The target is an Lrp/AsnC family transcriptional regulator from Candidatus Bathyarchaeota archaeon.

Target sequence: MNLKSGSEDEVCEALTEYPEVKEVAVIYGEYDALIKVKTENMKSLDTFIIEKLRSIPNIFLTATMLIAKQYK

Starting antibody Fv, numbered sequentially along each chain: VH: QVQLVESGGGVVQPGRSLRLSCAASGFTFSDYNMHWVRQAPGKGLEWVAIIYSDGDDKYYADSVKGRFTISRDNSKNTLHLQMNSLRAEDTAIYYCARLGPPYGYGGTLRYDAVWGQGTTVTVSS VL: QSVLTQPPSVSEAPRQRVTISCSGSSSNIGRGTVNWYQQFPGKAPKLLIYYSNNRASGVSDRFSGSKSGTSASLAISGLQSEDEAYYYCAAKDLRTGSWVFGGGTKLTVL

Structure prediction before any mutation:
């Protein structure tokens, strides 16, 4: 996710209150923050992104990556 | 208008059980994570447990882990705390609390907290 | 005892400024935000400050919060007798998912 400058703590703290959000981190690099999301299926994921995540005004860019296989 | 009302407190002997209830009104209960917070006589606030809005994710203070179970019924707007194997140190006022923002909060990140009046649990011989 | 450490009491004269400290760790205050609560005797707590420095609705601008590193501070300016209360800091422990309160600070207005 890319966030409004200076809003990282507020956005990330609010996201810790979301049941689908399992991990939240402020990161270095191309993006400002990383969240790990778990949903029941792809429809639930799309609903989460559109209705719950994108409703947060300080988030201006998101990129979604699906985990194909988890080793740890 | 926004209100939390606890019930189920009482006097019990050590080793016994109690079930606390909290009725919520004036807000969309299913949008919020809910907490129990307690305060022993003459002492400060101690966080007890959280249950997430989905009803599945739960976390507990170490002092109550394995003995207390938090649960909710979103269809009835109720929060519960099942307290087993009660000890004298569990004696406190127990507050039902809404401490964080709603799930999917849009517009602004502003929120307010809501606390109930508390229900008293006394564990004594 | 408390994961978050506050002074047990502070006191100051009317119209003066007081600060209440809250010391935590890298897993709570260091990674996240701090809330502040006011509690009058016999009453439930009331939210004053959330996300470290935002005032809750209806809270006077005499109250302000700040955070630096693993510590936070509540400042109250223009002290009034009605500010006499207990003040608690709170934070999430983002490593464990637990929440923690400070031990509380009794404010006395002299």
């Amino acid at each position: 996710m890319n966030l409004k400058s200076g809003s990282e703590d507020e956005v990330c703290e609010a996201l810790t209150e979301y049941p689908e959000v399992k991990e939240v981190a402020v990161i270095y690099g191309e993006y400002d923050a990383l969240i790990k999301v778990k949903t029941e299926n792809m429809k639930s994921l799309d609903t989460f992104i559109i209705e719950k995540l994108r409703s947060i005004p300080n988030i201006f860019l998101t990129a979604t990556m699906l985990i194909a296989k988890q080793y740890k | 208008q926004v209100q939390l009302v606890e019930s189920g407190g009482g006097v019990v002997q050590p080793g016994r059980s109690l079930r606390l209830s909290c009725a919520a009104s004036g807000f969309t209960f299913s949008d919020y994570n809910m907490h129990w917070v307690r305060q022993a006589p003459g002492k400060g606030l101690e966080w007890v447990a959280i249950i997430y809005s989905d009803g599945d994710d739960k976390y507990y203070a170490d002092s109550v882990k394995g003995r207390f179970t938090i649960s909710r019924d979103n269809s009835k707007n109720t929060l519960h705390l099942q307290m087993n194997s009660l000890r004298a140190e569990d004696t406190a006022i127990y507050y039902c609390a809404r401490l964080g923002p709603p799930y999917g909060y849009g517009g602004t990140l502003r929120y307010d907290a809501v606390w109930g009046q508390g229900t008293t649990v006394t564990v004594s011989s | 005892q408390s994961v978050l450490t506050q002074p047990p009491s502070v006191s100051e004269a009317p119209r003066q400024r007081v600060t209440i400290s809250c010391s935590g760790s890298s897993s709570n205050i260091g990674r996240g935000t701090v809330n502040w609560y006011q509690q009058f005797p016999g009453k439930a707590p009331k939210l004053l400050i959330y996300y470290s420095n935002n005032r809750a609705s209806g809270v006077s601008d005499r109250f302000s919060g700040s955070k630096s590193g693993t510590s936070a501070s509540l400042a109250i300016s223009g002290l009034q007798s009605e500010d006499e209360a207990y003040y608690y800091c709170a934070a999430k422990d983002l490593r464990t998912g637990s929440w923690v309160f400070g031990g509380g600070t009794k404010l006395t207005v002299l």

All structures and outcomes here are model predictions, not experimental results.

The first mutant, VH D57->F, was computed to be unfavorable against the starting design, which remained the reference. In CDR-H2, VH D57 had formed a salt bridge with K22 on a target strand. Phenylalanine has no charge to offer that lysine, which may be why the mutant could not be placed confidently.

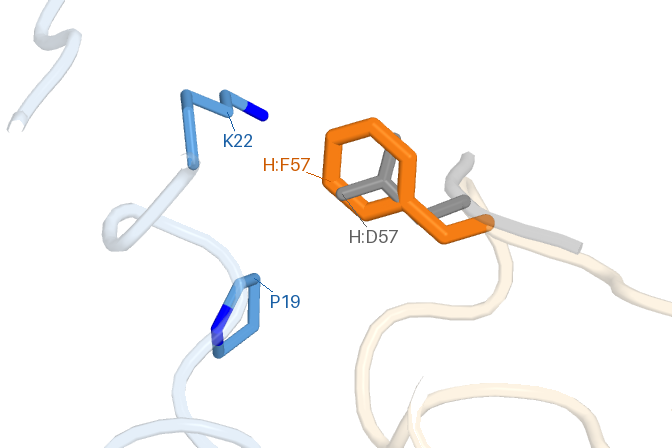
VH D57->F near target P19 and K22, with the old side chain gray, the new one orange and target residues blue. The close-ups each come from a single predicted structure, whose polar contacts are dashed; only those that persist from model to model count as bonds in the text.

Together, VH S53->T, VL Y51->H and VL K92->N were expected to hurt. VH S53 had only grazed target P19, but VL Y51 had rested against target E10 and E13, and VL K92 had a hydrogen bond to target T16 and a salt bridge to E17. No reliable pose emerged, and the lost charge was one plausible cause.

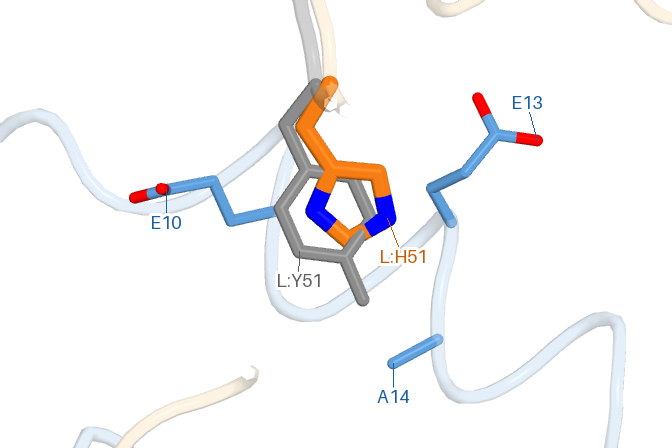
VL Y51->H beside target E10, E13 and A14.

Pairing VH Y103->L with VL W99->M was computed to be neutral, so the reference stayed. The CDR-H3 tyrosine had lain against target Y18, P19, E20 and K52 and hydrogen-bonded to E20. Leucine kept only Y18, and methionine lost the tryptophan's faint touch on target E17. The contacts did not explain why these losses cost so little.

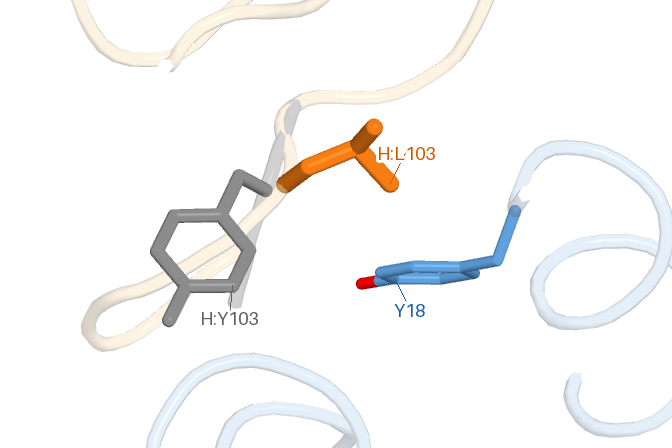
VH Y103->L beside target Y18.

The combination of VH Y103->F and VL K92->R came out unfavorable in the calculation. Both changes look conservative, yet the binding mode became uncertain. Phenylalanine lacks the hydroxyl available to bond with target E20, while arginine keeps the positive charge in a bulkier group that might fit poorly at target T16 and E17.

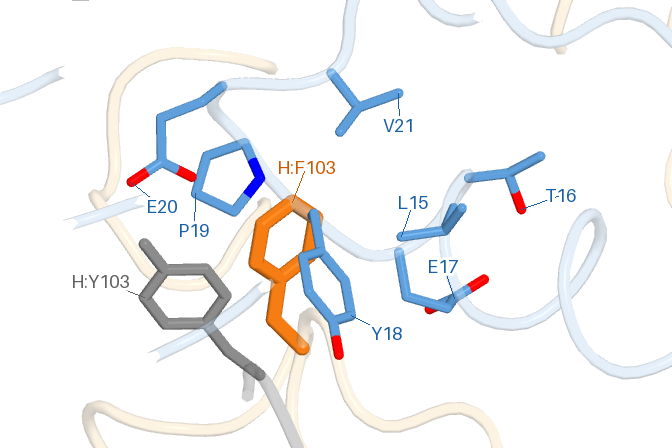
VH Y103->F along target residues L15 to V21.

Next came VH Y105->N with VL T33->R, a mutant expected to hurt. VH Y105 had merely brushed target Y18, S55 and I56. VL T33, in CDR-L1, had sat against target D9 and bonded to E13 through both backbone and side chain. Arginine might seem suited to these acids, but it may have been too long, and no trustworthy pose was found.

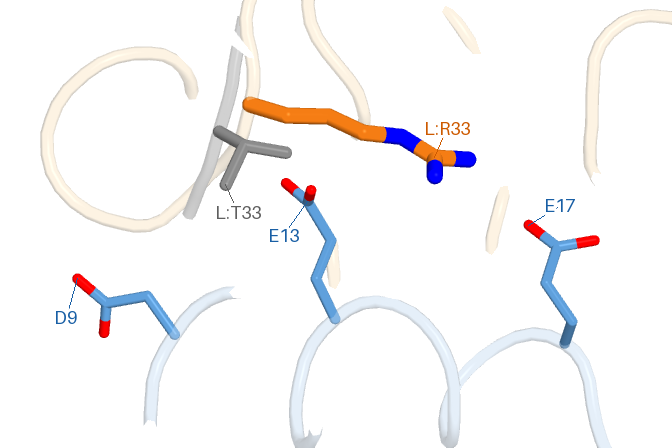
VL T33->R near target D9, E13 and E17.

An unfavorable result was computed for VH D57->W, VH Y105->S and VL K92->L. Hydrophobic side chains replaced the charged partners of target K22 and E17, while serine shortened a residue that had made little contact. The complex was not confidently modelled, and the three effects could not be separated.

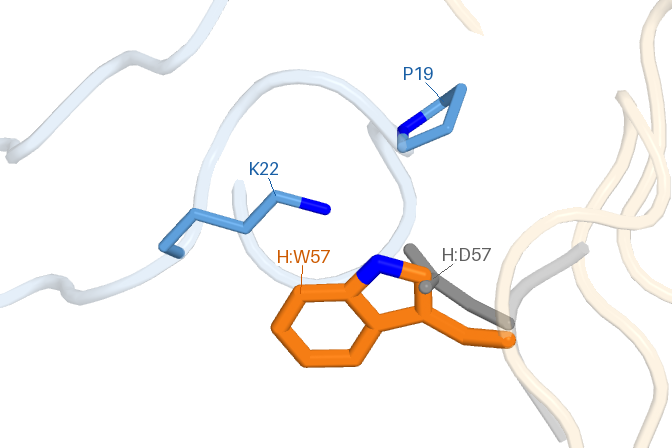
VH D57->W near target P19 and K22.

Two lysines, VH Y103->K and VL Y51->K, were expected to hurt. The tyrosines had offered flat rings to the target's Y18 to E20 stretch and to its helical E10 and E13. With the pose now unresolved, nearby glutamates were apparently not enough to make flexible, positive side chains good substitutes.

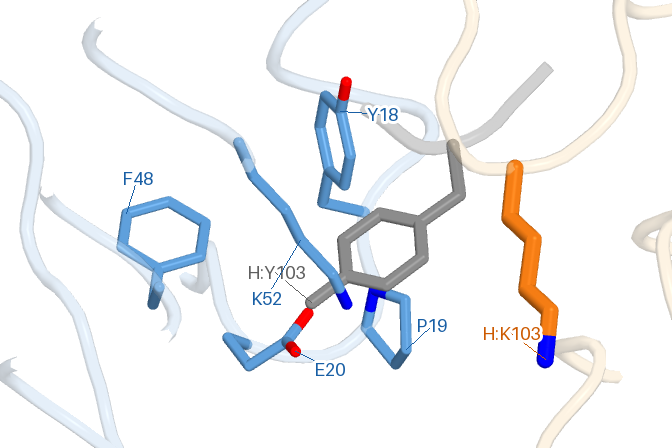
VH Y103->K near target Y18, P19, E20, F48 and K52.

On its own, VH L109->Y was expected to neither help nor hurt, and it was not kept. The leucine had leaned on target E10 and V11, whereas tyrosine found no stable partner and the pose shifted. The backbone of VH G106 gained a hydrogen bond to target N58, and VH T108 met target P57. In exchange, VH Y52 lost its bond to target T16, VH D57 its bridge to K22, and VH P101 its contact with E17.

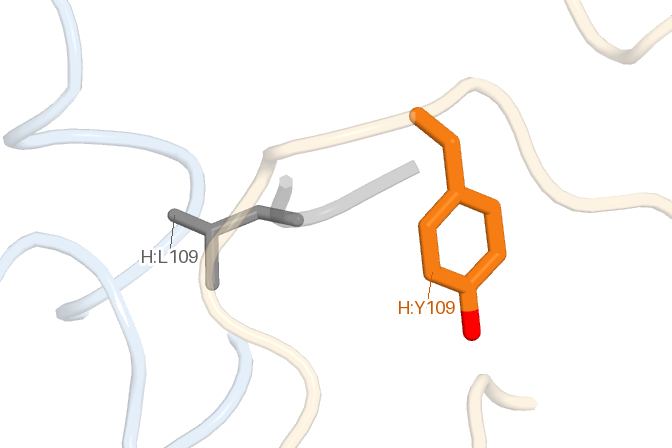
VH L109->Y, with no target residue close enough to be drawn.

Within CDR-H3, VH G100->L, VH Y103->D and VH G104->R were computed to be unfavorable, leaving no dependable pose. VH G100 had skimmed target E17, and the backbone of VH G104 had bonded to target Y18 and S55. Large side chains may have crowded that close approach, and aspartate in place of the tyrosine could have repelled target E20.

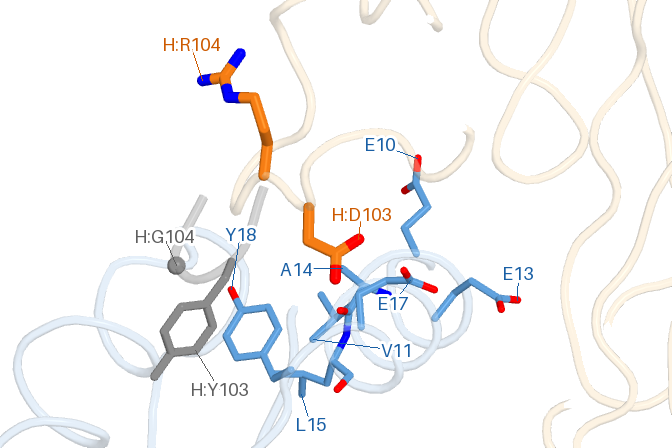
VH Y103->D and VH G104->R near target A14, E17 and Y18.

The mutant carrying VH N33->H, VH Y52->N and VH Y105->I was expected to hurt. VH N33, in CDR-H1, had hydrogen-bonded to the backbone and side chain of target E17. VH Y52 had bonded to the target's T16 backbone and covered E17, Y18 and P19. Disturbing this fit at the helix end probably mattered more than altering the lightly engaged VH Y105, though the uncertain pose left that open.

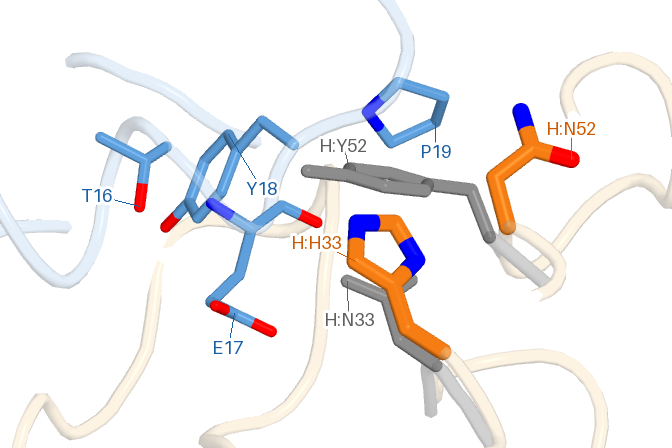
VH Y52->N and VH N33->H beside target T16, E17, Y18 and P19.

Taken alone, VL K92->N was computed to be unfavorable. Asparagine can form hydrogen bonds, but it lacks the reach and charge with which this CDR-L3 lysine had engaged target T16 and E17. This one change was enough to leave the antibody without a convincing placement.

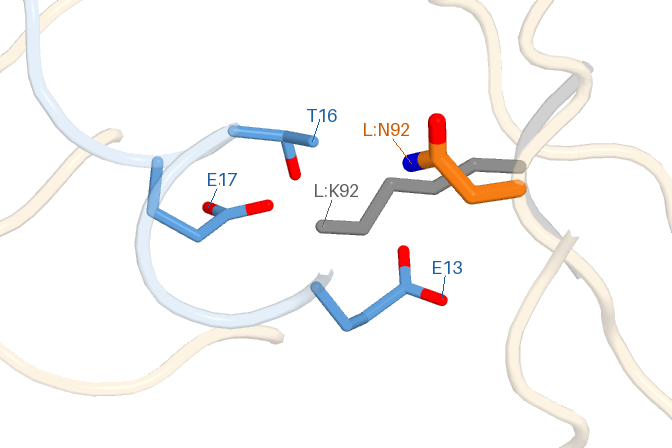
VL K92->N near target E13, T16 and E17.

For VL W99->H, the computed effect was negligible, and the reference held. Both rings only grazed target E17, suggesting that this CDR-L3 position could tolerate a smaller aromatic residue.

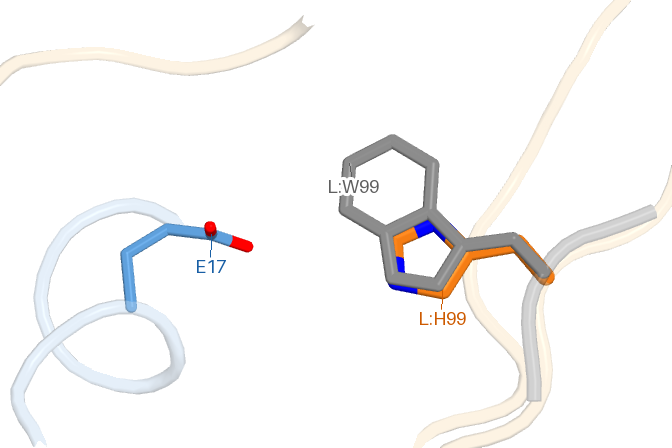
VL W99->H beside target E17.

Combining VH D57->E, VH Y105->W and VH G107->E was expected to hurt. Glutamate preserved the charge facing target K22 but lengthened the side chain. The other changes added bulk where CDR-H3 had lightly touched the target, around Y18 and S55 to P57. Crowding or extra negative charge near an acidic surface might explain the lack of a clear pose.

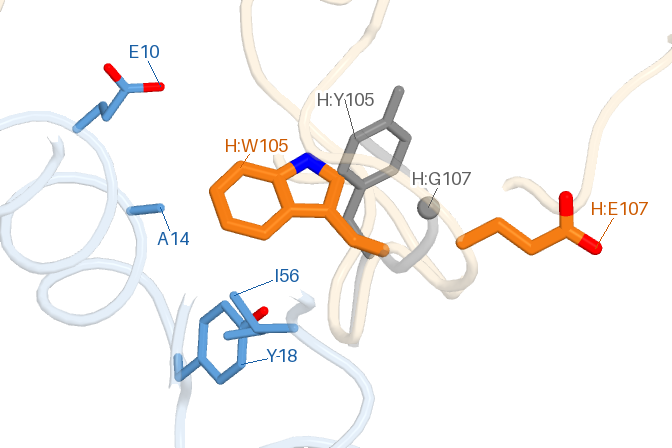
VH Y105->W and VH G107->E near target E10, A14, Y18 and I56.

VH G106->A, VL G32->D and VL T33->N proved unfavorable in the computation, with no credible docking. The glycines had made glancing contact with target S55 and E13, respectively. Aspartate brought a like charge toward E13, and asparagine may not have reproduced the threonine's bonding to that same glutamate.

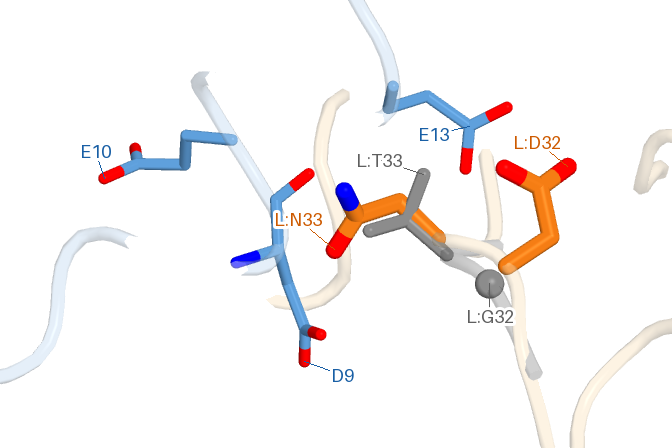
VL T33->N and VL G32->D beside target D9, E10 and E13.

The set VH G107->Q, VH L109->F and VL Y51->N was expected to hurt. It enlarged a glycine near target S55 and P57, swapped the leucine on E10 and V11 for a ring, and removed the ring lying over E10 and E13. The fit along the target helix may have suffered, but the model settled on no firm pose.

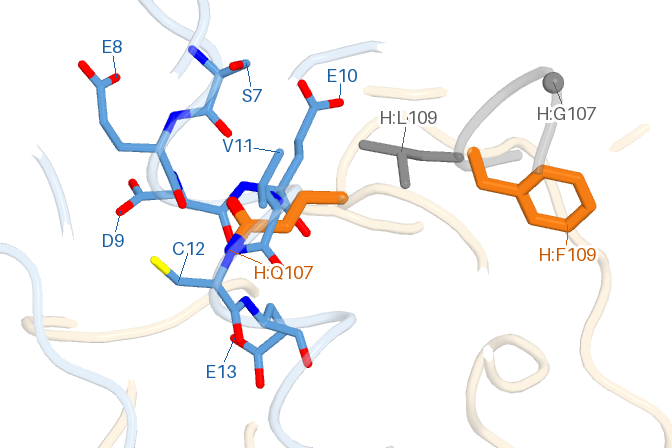
VH G107->Q and VH L109->F along target residues S7 to E13.

By itself, VH Y105->S was computed to be favorable, and it became the reference. The tyrosine had brushed target Y18, S55 and I56, and serine still brushed Y18 and I56. No new contact explained the gain, although a small side chain may have let the loop settle more easily. The earlier mutant containing this change had probably been held back by its other two.

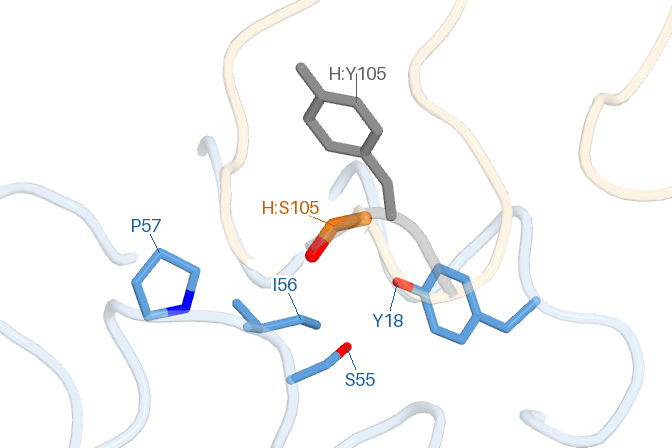
VH Y105->S near target Y18, S55, I56 and P57.

Added to that reference, VH P101->N and VH G106->Q were expected to help and were carried forward. The proline had rested on target A14 and the glycine had skimmed S55, but neither replacement held a lasting contact. Elsewhere, VH L109 reached target P57 and VL T33 reached E10, while VH Y103 let go of target P19 and E20. Replacing proline and glycine alters a backbone's preferences, so the pair may have acted by reshaping CDR-H3.

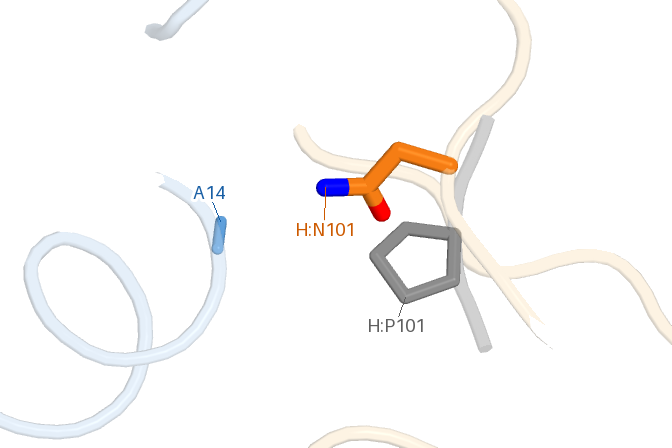
VH P101->N near target A14.

On this background, VH Y103->L, VL R95->S and VL G97->N were computed to be favorable, giving a new reference. The tyrosine had by now been lying only against target K52. Leucine nestled against target E17 and Y18, and its backbone hydrogen-bonded to K52. Neither CDR-L3 position made steady contact before or after. The leucine, earlier part of a neutral pair, may have suited the altered loop, but its contribution was not isolated.

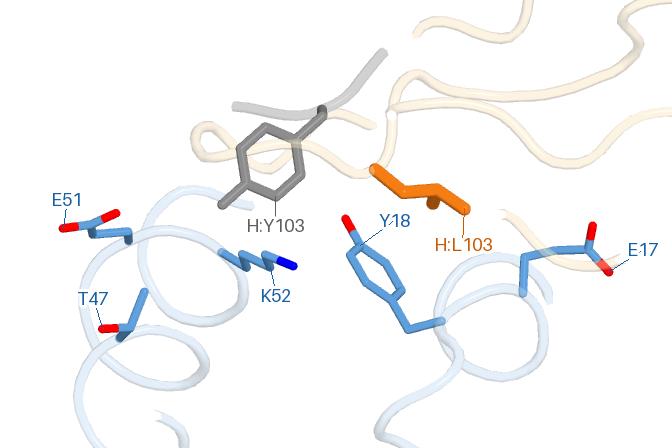
VH Y103->L among target E17, Y18, T47, E51 and K52.

That mutant was the best overall, predicted to be far better than the start, with a moderately confident interface. It carried VH P101->N, Y103->L, Y105->S and G106->Q, plus VL R95->S and G97->N.

Final sequence: VH: QVQLVESGGGVVQPGRSLRLSCAASGFTFSDYNMHWVRQAPGKGLEWVAIIYSDGDDKYYADSVKGRFTISRDNSKNTLHLQMNSLRAEDTAIYYCARLGNPLGSQGTLRYDAVWGQGTTVTVSS VL: QSVLTQPPSVSEAPRQRVTISCSGSSSNIGRGTVNWYQQFPGKAPKLLIYYSNNRASGVSDRFSGSKSGTSASLAISGLQSEDEAYYYCAAKDLSTNSWVFGGGTKLTVL

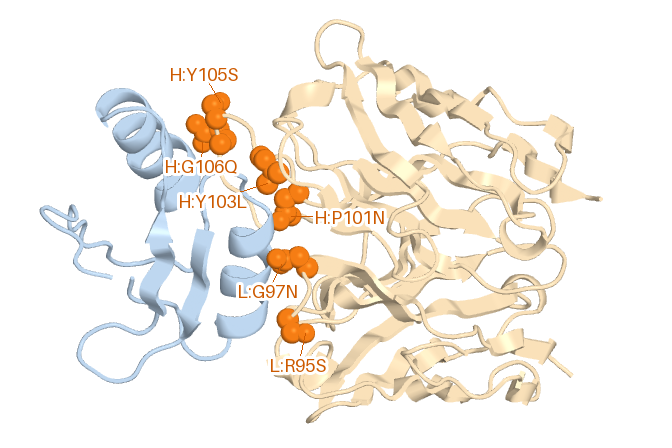
The final complex, with the target pale blue, the binder pale orange and side chains that differ from the start as orange spheres.

The predictions favored a binder that gripped the target's acidic helix from D9 to E17 and the loop just beyond. Target E17 was central, held by the amide of VH N33 and the lysine at VL K92, which also bonded to T16. The small hydroxyl-bearing VL T33 served target E13, and framework VL K67 paired with D9. Aromatic rings covered the surface, with VH Y52 on target E17 to P19, VL Y51 on E10 and VL W99 on E17.

In CDR-H3, the predictions favored serine at VH 105 and, alongside the other retained changes, leucine at VH 103 against target E17 and Y18. The original VH L109 ended up against target V11 and I56.

They disfavored replacing VL K92 with asparagine or VH D57 with phenylalanine, although the aspartate's bridge to target K22 was absent from the final interface. Mutants that altered VH N33, VH Y52, VL T33 or VL Y51, or put new charges into CDR-H3, also fared worse, but always with several changes at once, so those warnings are less certain.